Antibody mutations against a PemK/MazF family toxin

The target is a type II toxin-antitoxin system PemK/MazF family toxin from Neglectibacter timonensis, possibly one domain of it: MIDVTIQTGDMYWCDLGAGGDSDKIRKMRPVIVVKCEQNSTLAHVVPLTGNPHKPRNLRHITIMGYGLHKPSTTLIEQVCLVEKASLNGRIGSIRGTEELEQILTCLAQYFSPDAA
The starting antibody, heavy-chain then light-chain, each numbered sequentially from its own first residue: VH: DVQLQESGPSLVKPSQTLSLTCSVTGDSVSDELWSWIRKFPGNRLEYMGYVNPAGSTYYNPSLKSRISITRDTSKNQYYLDLNSVTTEDTATYYCANLPNGYWGQGTLVTVSA VL: DIVLTQSPATLSVTPGNSVSLSCRASQSIEQNLHWYQQKSHESPRLLIKAANTLMSGIPSRFSGSGSGTDFTLSINSVETEDFGMYFCQQVLSKPYTFGGGTKLEIK

Structure prediction before any mutation:
């Protein structure tokens, strides 16, 4: 029971299925858990990429270390819902960090233009 | 190429408000999380708080009733106000962006009658 | 608050020798620890992020190791520009806290 709990800020390899190519085996990519409830099989995650293409008017945050092999940039606009069972292989965690605070703030702003 | 510079008075009397400005160049104050840290005589560092990209703040509970961090995005500056200072608030004050390791040069503020 | 204890408080070394600086946390902080160097009249300089990630522009003679509660900053073949104060900082739990520092000085 101890240490199997998925928490906001934890990073995992996640099996994110291919978007439109049915012949391709699903890709594993790093994700950050941004919302997760104990009584659900689901979690909201933000994917990470080593090859960032910065959209206009959107702040991507780059994370270094914490178990990541290379600098990895958050794609907050691609936040998605996954099964917790798709979270495979814990990478590490940015729980408590200013990086996580910045990611969650930017994510909230992305959905709420009038946030105070 | 991101630079932070503290400015403000070097001497403040007890019971007054200590007010400092951090001027940021090379990045936008509205895009990052910006912190204040102070270093006391004797090399003790204390994290004071931050303002995040949404303008929301965090304050160290040890300072919560006395501290305010604000920003002015049009001037690309953020500010520290520390109320009701005592001689124990004498320290070098730094502005910083901790995730990227950017620090200002620091400004010594002495609180003395 | 999470307490970080650095040892030794002062470390005297002859240039060319190697040293290790210790930082111990009062509870597990996983890898959420940074190392800083601060020379006289300068601001802190981030050396190592997240226990073991060397920042760009920092000489490779610096390295970090550890996780949980025990952390080490190592400097291989100390150079004269390395003398100064070294601080660790935890970034797991607010308020973030710093160690009391280790002064690295010429022997």
């Amino acid at each position: 029971m101890i240490d199997v709990t998925i928490q906001t800020g934890d990073m995992y390899w996640c099996d994110l299925g291919a978007g439109g190519d049915s012949d391709k085996i699903r890709k594993m990519r790093p994700v950050i858990v941004v919302k997760c409830e104990q009584n659900s099989t689901l979690a909201h995650v933000v994917p990470l990429t080593g090859n960032p293409h910065k959209p206009r008017n959107l702040r991507h945050i780059t994370i270094m270390g914490y178990g990541l092999h290379k600098p990895s940039t958050t794609l907050i606009e691609q936040v998605c819902l996954v099964e917790k069972a798709s979270l495979n292989g814990r990478i590490g965690s940015i729980r408590g960090t200013e990086e996580l605070e910045q990611i969650l703030t930017c994510l909230a702003q992305y959905f709420s233009p009038d946030a105070a | 190429d991101v630079q932070l510079q503290e400015s403000g008075p070097s001497l403040v009397k007890p019971s007054q408000t200590l007010s400092l400005t951090c001027s940021v160049t090379g990045d936008s104050v509205s895009d990052e999380l910006w912190s204040w840290i102070r270093k006391f005589p004797g090399n003790r560092l204390e994290y004071m708080g931050y303002v995040n990209p949404a303008g929301s703040t965090y304050y160290n509970p040890s300072l919560k009733s006395r501290i305010s961090i604000t920003r002015d995005t049009s001037k690309n500056q953020y500010y520290l106000d520390l109320n009701s200072v005592t001689t124990e608030d004498t320290a070098t004050y730094y502005c910083a962006n901790l995730p990227n390791g950017y620090w200002g040069q620091g400004t010594l503020v002495t609180v003395s009658a | 608050d999470i307490v970080l204890t650095q040892s030794p408080a002062t470390l005297s070394v002859t240039p060319g020798n190697s040293v290790s600086l210790s930082c111990r946390a009062s509870q597990s902080i996983e890898q959420n620890l940074h190392w800083y160097q601060q020379k006289s009249h300068e601001s802190p300089r981030l050396l190592i992020k997240a226990a073991n990630t060397l920042m760009s522009g920092i000489p490779s003679r610096f390295s970090g190791s550890g996780s949980g509660t025990d952390f080490t900053l190592s400097i291989n073949s100390v150079e004269t520009e390395d003398f100064g104060m070294y601080f660790c900082q935890q970034v797991l739990s607010k308020p973030y806290t710093f160690g009391g520092g280790t002064k690295l000085e010429i022997k």
Nothing here was measured in the laboratory: every structure and every outcome is computed by a structure prediction model.

1. What happens to the starting design, the first current lead, when heavy-chain Y50->M in CDR-H2 is combined with light-chain Y96->V in CDR-L3?
Prediction: computed binding goes down, by a large margin, and the lead stays. Heavy-chain Y50 hydrogen-bonds to and packs against target E101, while the side chain of light-chain Y96 hydrogen-bonds to the backbone of target G96 and E98 and packs on T97 and E98. The model places neither replacement reliably. A likely reason is that methionine and valine are nonpolar and poorly suited to replacing those hydrogen bonds.

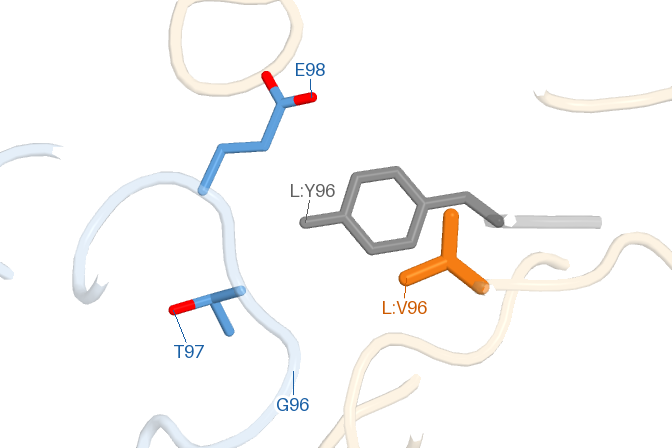
Light-chain Y96->V near target G96, T97 and E98, with the old side chain gray, the new one orange and the target's residues blue. Throughout, dashed lines are the polar contacts of just the one model drawn; the text follows the consensus of the predictions, so the two can differ.

2. Can the same lead take three mutations together: heavy-chain D31->S in CDR-H1, heavy-chain P99->L in CDR-H3 and light-chain L92->E in CDR-L3?
Prediction: the combination is predicted to be strongly damaging, so the lead is unchanged. In the lead, D31 packs on target R59 and its backbone hydrogen-bonds to Q102; P99 packs on E98 and E99; L92 packs on R95. No dependable new contacts can be read. Glutamate beside the positively charged R95 might look favorable, so charge at that position doesn't explain the result, and the three effects can't be separated.

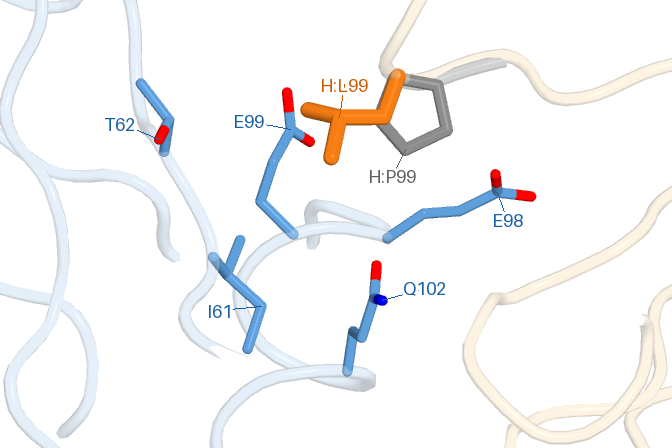
Heavy-chain P99->L, laid onto the earlier design's pose, near target E98, E99 and Q102.

3. What if only one residue changes, heavy-chain P99->S in CDR-H3?
Prediction: this candidate underperforms in silico, and heavily; the starting design remains the lead. Proline packs on target E98 and E99, and the modelled position of serine is too uncertain to show what replaces that packing. Here the loss belongs to a single mutation, but the contacts don't explain why it is so large.

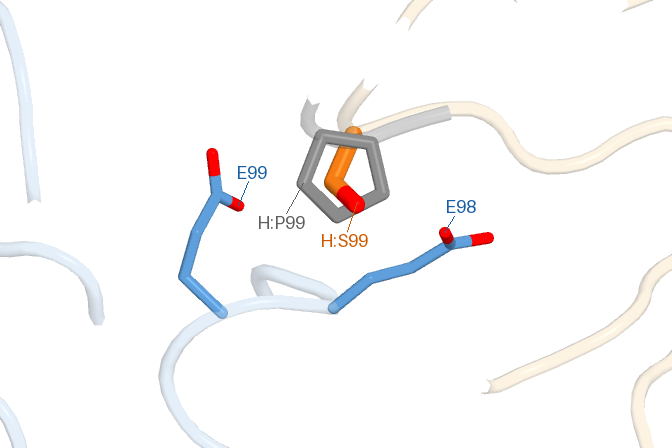
Heavy-chain P99->S near target E98 and E99.

4. How does the lead respond to heavy-chain Y50->H in CDR-H2, heavy-chain L98->Q in CDR-H3 and light-chain Y96->F in CDR-L3?
Prediction: the trio is predicted to impair binding severely, and it is not carried forward. The lead's Y50 bonds to and packs on target E101, L98 packs on E98, and Y96 reaches the backbone of G96 and E98. The new interface can't be resolved with confidence. Phenylalanine keeps an aromatic ring but loses tyrosine's hydroxyl, which probably costs those backbone hydrogen bonds; how much of the drop that explains is unknown.

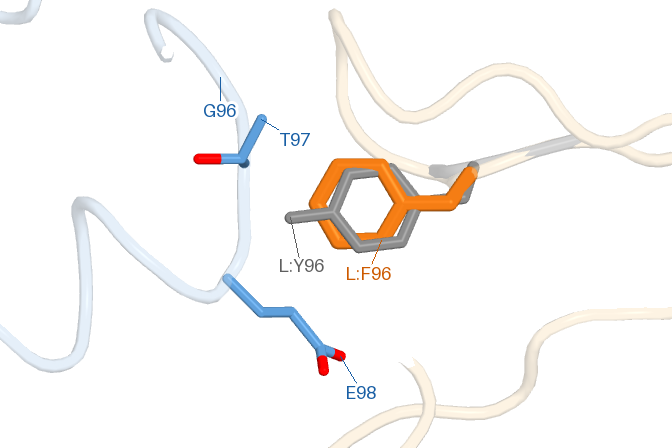
Light-chain Y96->F, laid onto the earlier design's pose, near target G96, T97 and E98.

5. Heavy-chain P99->S returns, now joined by heavy-chain L33->M in CDR-H1. Does the partner matter?
Prediction: the pair is predicted to be tolerated, about level with the starting design, which stays the lead. M33 keeps the packing of L33 on target E98 and E101 and adds Q102, perhaps because methionine is long and flexible. S99 still packs on E99 but no longer on E98, and heavy-chain E32 loses its packing on R59. Since P99->S alone fares far worse, M33 appears to offset its cost in the model.

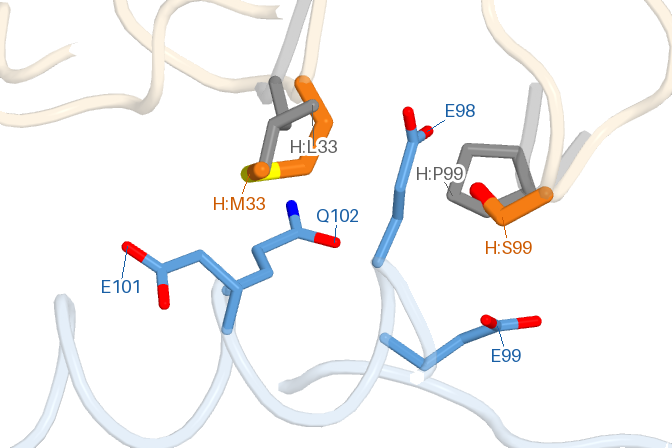
Heavy-chain L33->M and P99->S near target E98, E99, E101 and Q102.

6. What do heavy-chain L98->H in CDR-H3 and light-chain A50->F in CDR-L2 do to the starting design?
Prediction: together they are predicted to weaken binding greatly, leaving the lead in place. L98 packs on target E98, and the small A50 packs on G65 and Y66. Neither new side chain settles into a position the model trusts. The much larger phenylalanine may crowd a spot that alanine fits, though the histidine could be equally responsible.

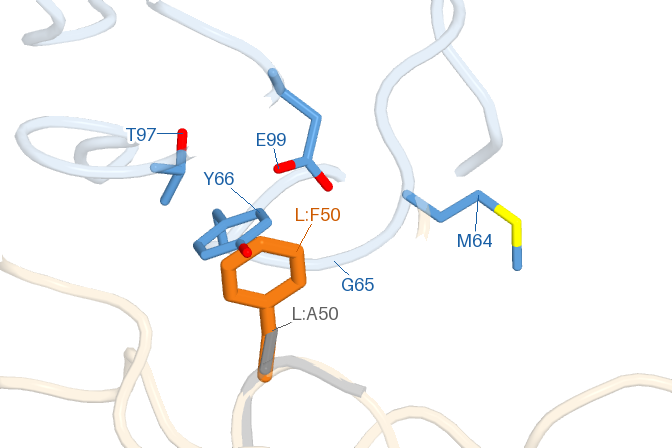
Light-chain A50->F, laid onto the earlier design's pose, near target M64, G65 and Y66.

7. Would more polar side chains serve in CDR-H3 and CDR-L3, with heavy-chain L98->Y, light-chain V91->Q and light-chain L92->Q?
Prediction: computed binding goes down sharply, and the starting design is still the lead. Before the change, L98 packs on target E98, V91 on T97 and L92 on R95. Afterward, none of the three has a well-defined place. Exchanging nonpolar side chains for more polar ones may weaken this packing, but the mutations are not tested apart.

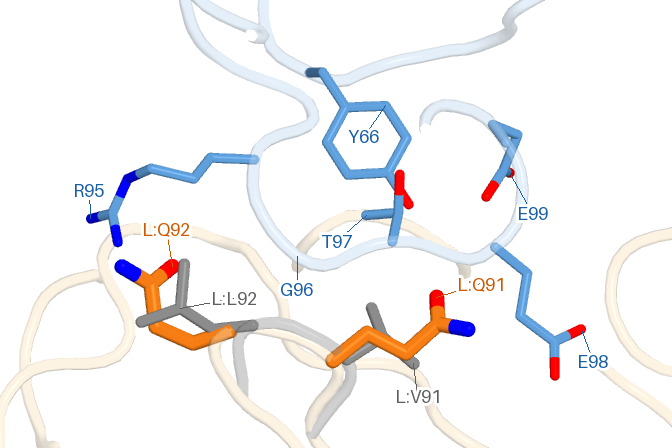
Light-chain V91->Q and L92->Q, laid onto the earlier design's pose, near target R95, G96 and T97.

8. And if CDR-L3 instead carries light-chain V91->M and Y96->N?
Prediction: this candidate underperforms in silico by a wide margin, so nothing is carried forward. V91 packs on target T97; Y96 packs on T97 and E98 and bonds to the backbone of G96 and E98. The replacement contacts are unclear. Asparagine is polar but smaller than tyrosine and not aromatic, so it may not cover the same surface.

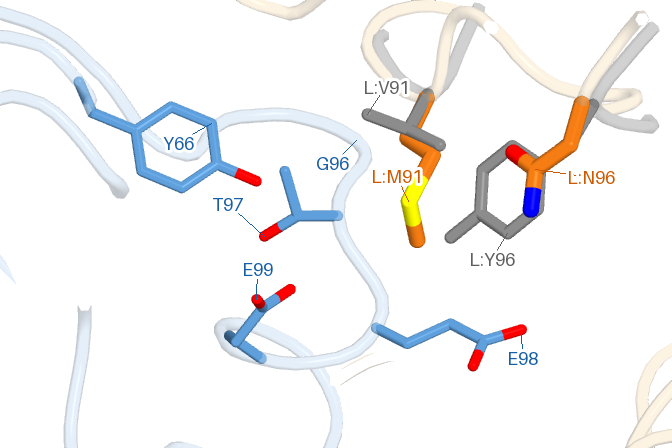
Light-chain V91->M and Y96->N near target G96, T97 and E98.

9. Take heavy-chain L33->M and P99->S again, and add light-chain N32->Q in CDR-L1. What does the third mutation bring?
Prediction: the trio outperforms the starting design in silico and becomes the current lead, with all three mutations kept. N32 packs on target Y66 and bonds to the backbone of R95. Q32 keeps both contacts and adds packing on T97 and a bond to the backbone of S93, plausibly because glutamine is longer. Light-chain K49 also gains packing on Y66, while light-chain E30 loses its salt bridge with R90 and heavy-chain E32 its packing on R59. The heavy-chain pair alone is neutral, so the gain tracks with Q32 in that setting.

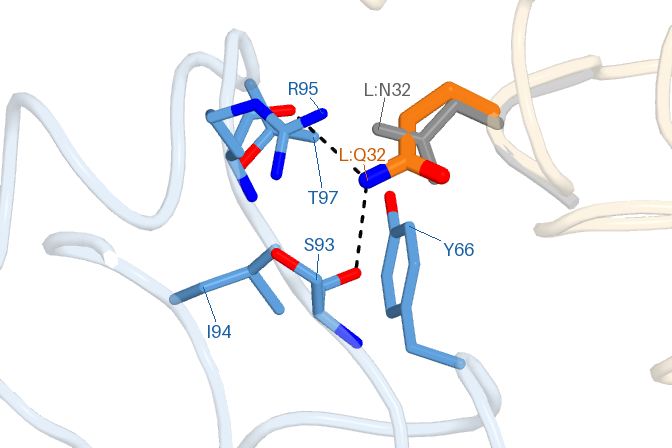
Light-chain N32->Q near target Y66, S93, R95 and T97.

10. Does the new lead accept heavy-chain E32->D in CDR-H1, light-chain Q32->T in CDR-L1 and light-chain L92->D in CDR-L3?
Prediction: the set is predicted to be highly damaging, and the lead holds. Heavy-chain E32 hydrogen-bonds to target Q102, light-chain Q32 spans Y66, T97 and the backbone of S93 and R95, and L92 packs on R95. The model offers no clear substitute for any of these. Threonine is shorter than glutamine and may not reach as far, but its share of the loss is unknown.

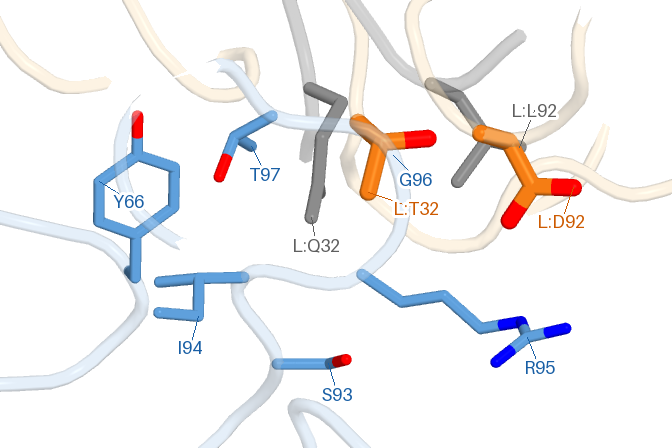
Light-chain Q32->T and L92->D near target Y66, S93, R95 and T97.

11. What follows from two changes of charge, heavy-chain S99->D in CDR-H3 and light-chain E30->R in CDR-L1?
Prediction: they are predicted to impair binding badly, so the lead is kept. S99 packs on target E99, and E30 forms a salt bridge with R95. The new arrangement is not modelled with confidence, but each mutation sets like charges near each other, aspartate by E99 and arginine by R95, and repulsion is a reasonable inference.

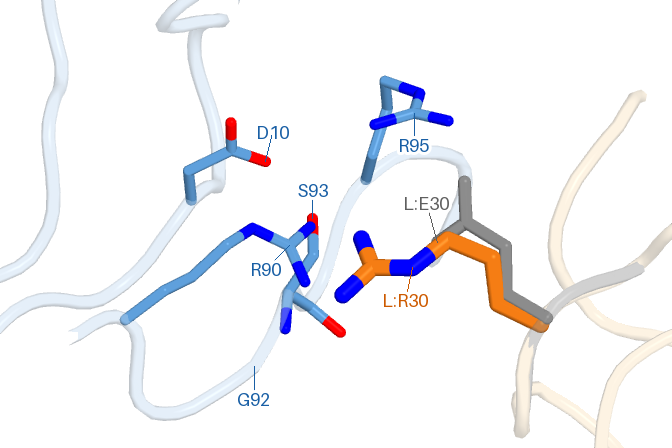
Light-chain E30->R, laid onto the earlier design's pose, near target R90, S93 and R95.

12. Can a salt bridge be moved? Consider heavy-chain S35->A in CDR-H1 with light-chain H34->R in CDR-L1 and light-chain K49->N in the framework.
Prediction: computed binding goes down a long way, and the lead doesn't change. This time the new contacts are readable. R34 forms a salt bridge with target E99, replacing the one K49 made; N49 still packs on Y66 and bonds to the backbone of M64. But A35, lacking serine's hydroxyl, loses the hydrogen bond to E98, and heavy-chain N52 loses one to T105. These modest losses don't fully explain so large a drop.

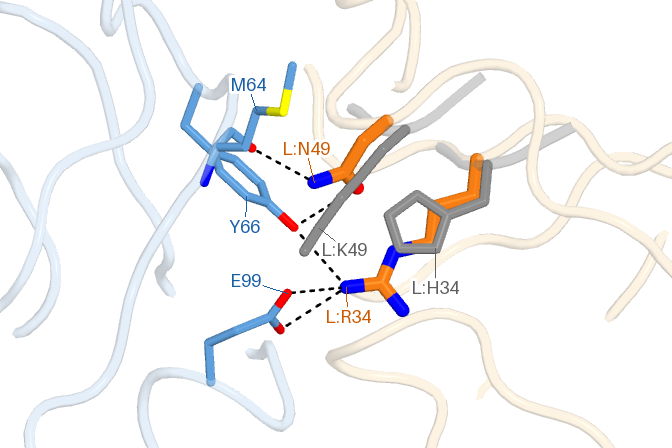
Light-chain K49->N and H34->R near target M64, Y66 and E99.

13. Heavy-chain position 50 in CDR-H2 comes up again, alone: what does Y50->Q do?
Prediction: this mutation is predicted to be advantageous, and the candidate takes over as the current lead. Q50 keeps the hydrogen bond to target E101 but gives up tyrosine's packing there. The backbone of heavy-chain S99 gains a hydrogen bond to E98, while heavy-chain Y47 loses one to E98 and N52 one to T105. Glutamine's polar, uncharged side chain evidently suits E101 in the model, although the contacts alone don't account for the gain.

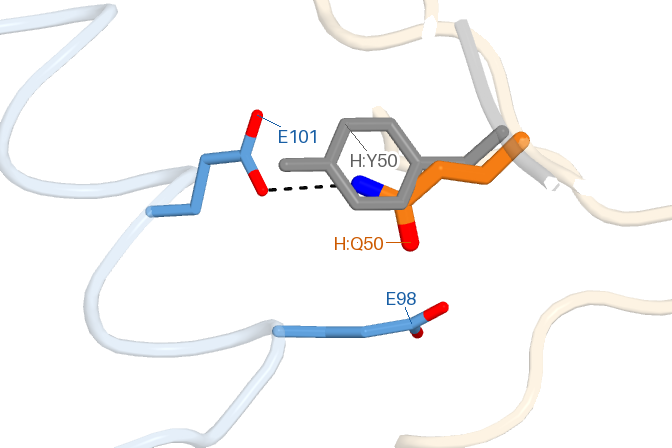
Heavy-chain Y50->Q near target E98 and E101.

14. How does this lead fare with light-chain M55->E in CDR-L2 and light-chain V91->I and Y96->R in CDR-L3?
Prediction: the trio is predicted to weaken binding, plainly though less drastically than many earlier sets, and is dropped. I91 packs on target Y66 and T97, which V91 only grazes. R96 keeps the bond to the backbone of G96 and gains a salt bridge with E98. Against that, E55 loses M55's packing on M64, and heavy-chain S35, L98 and S99 all lose contacts with E98. The new salt bridge seems not to repay that wider loss.

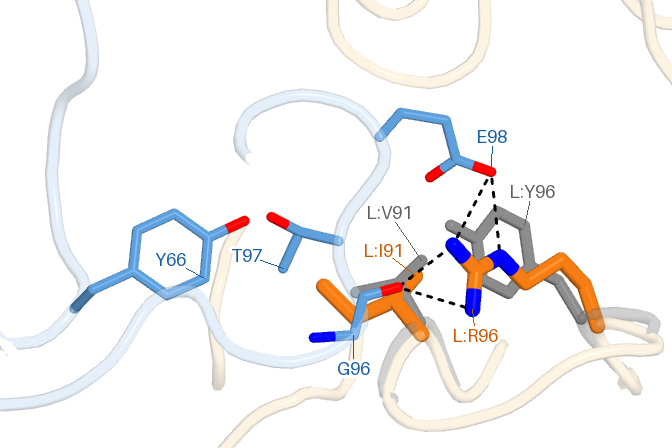
Light-chain Y96->R and V91->I near target Y66, G96, T97 and E98.

15. What if both CDR1 loops change, with heavy-chain E32->Y and light-chain Q31->L?
Prediction: the pair is predicted to improve binding and becomes the current lead. E32 has a salt bridge with target R59 and a hydrogen bond to Q102; Y32 merely brushes Q102. Q31 has only slight contact with Y66 and G67, whereas L31 packs on Y66, a sensible match of nonpolar leucine with an aromatic ring. The backbone of heavy-chain L98 also gains a hydrogen bond to E98. The pair is not split, so neither mutation can claim the gain.

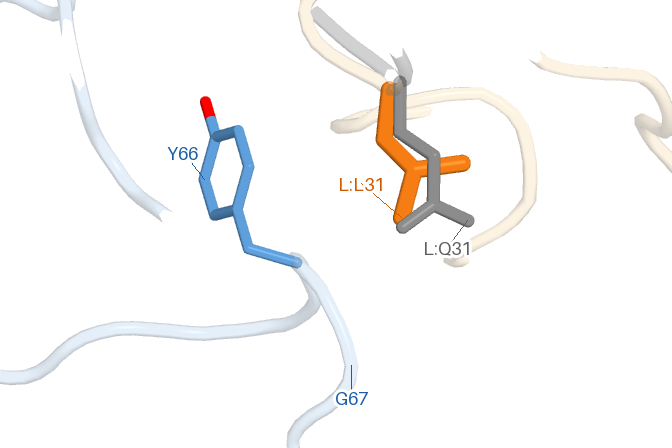
Light-chain Q31->L near target Y66 and G67.

16. Finally, what do heavy-chain L98->D in CDR-H3, light-chain T53->A in CDR-L2 and light-chain L92->P in CDR-L3 do to that lead?
Prediction: the candidate falls far behind in silico, and the lead stands. L98 packs on target E98 and bonds to it through its backbone; T53 packs on M64 and G65; L92 packs on R95. The altered interface can't be read reliably. Aspartate would put a negative charge near E98, a plausible source of repulsion, but the other two mutations may contribute.

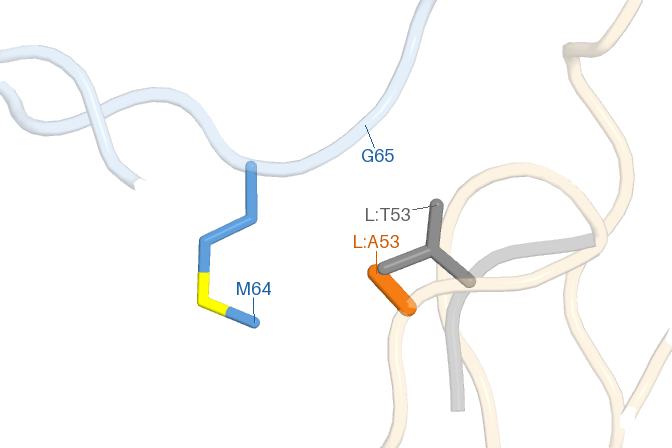
Light-chain T53->A near target M64 and G65.

The overall best is the candidate from question 15, predicted to be far better than the starting design, with heavy-chain E32->Y, L33->M, Y50->Q and P99->S and light-chain Q31->L and N32->Q: VH: DVQLQESGPSLVKPSQTLSLTCSVTGDSVSDYMWSWIRKFPGNRLEYMGQVNPAGSTYYNPSLKSRISITRDTSKNQYYLDLNSVTTEDTATYYCANLSNGYWGQGTLVTVSA VL: DIVLTQSPATLSVTPGNSVSLSCRASQSIELQLHWYQQKSHESPRLLIKAANTLMSGIPSRFSGSGSGTDFTLSINSVETEDFGMYFCQQVLSKPYTFGGGTKLEIK

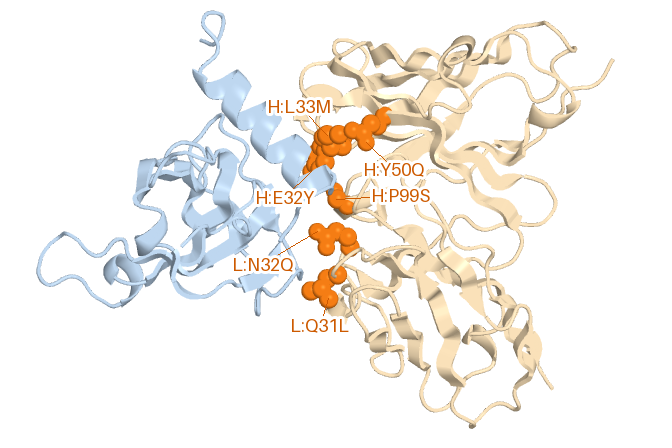
The whole final complex, with the target pale blue, the binder pale orange and the side chains that differ from the start shown as orange spheres.

What does this target want from a binder? The predictions favor a heavy chain that meets the acidic stretch E98, E99 and E101 with polar, uncharged groups and close packing. Glutamine at heavy-chain 50 is the clearest case, since it gains alone. Methionine at 33 and serine at 99 belong together, because serine alone fares badly. Leucine at 98 is best kept: histidine, glutamine, tyrosine and aspartate all appear in losing sets, though never alone.

On the light chain, position 32 favors a long, polar side chain that reaches the target's backbone at S93 and R95, and glutamine does this better than asparagine. Leucine at 31 suits Y66, but its benefit is tied to tyrosine at heavy-chain 32. Tyrosine at 96 and leucine at 92 look worth keeping, since every set that replaces either one loses, again always with other changes. Charge should complement the target: E30 pairs with R95, and K49 with E99.

The things to avoid, with the same caution about combined mutations, are added negative charge beside E98 and E99, positive charge facing R95, and a bulky side chain at light-chain 50, where small alanine sits against G65 and Y66.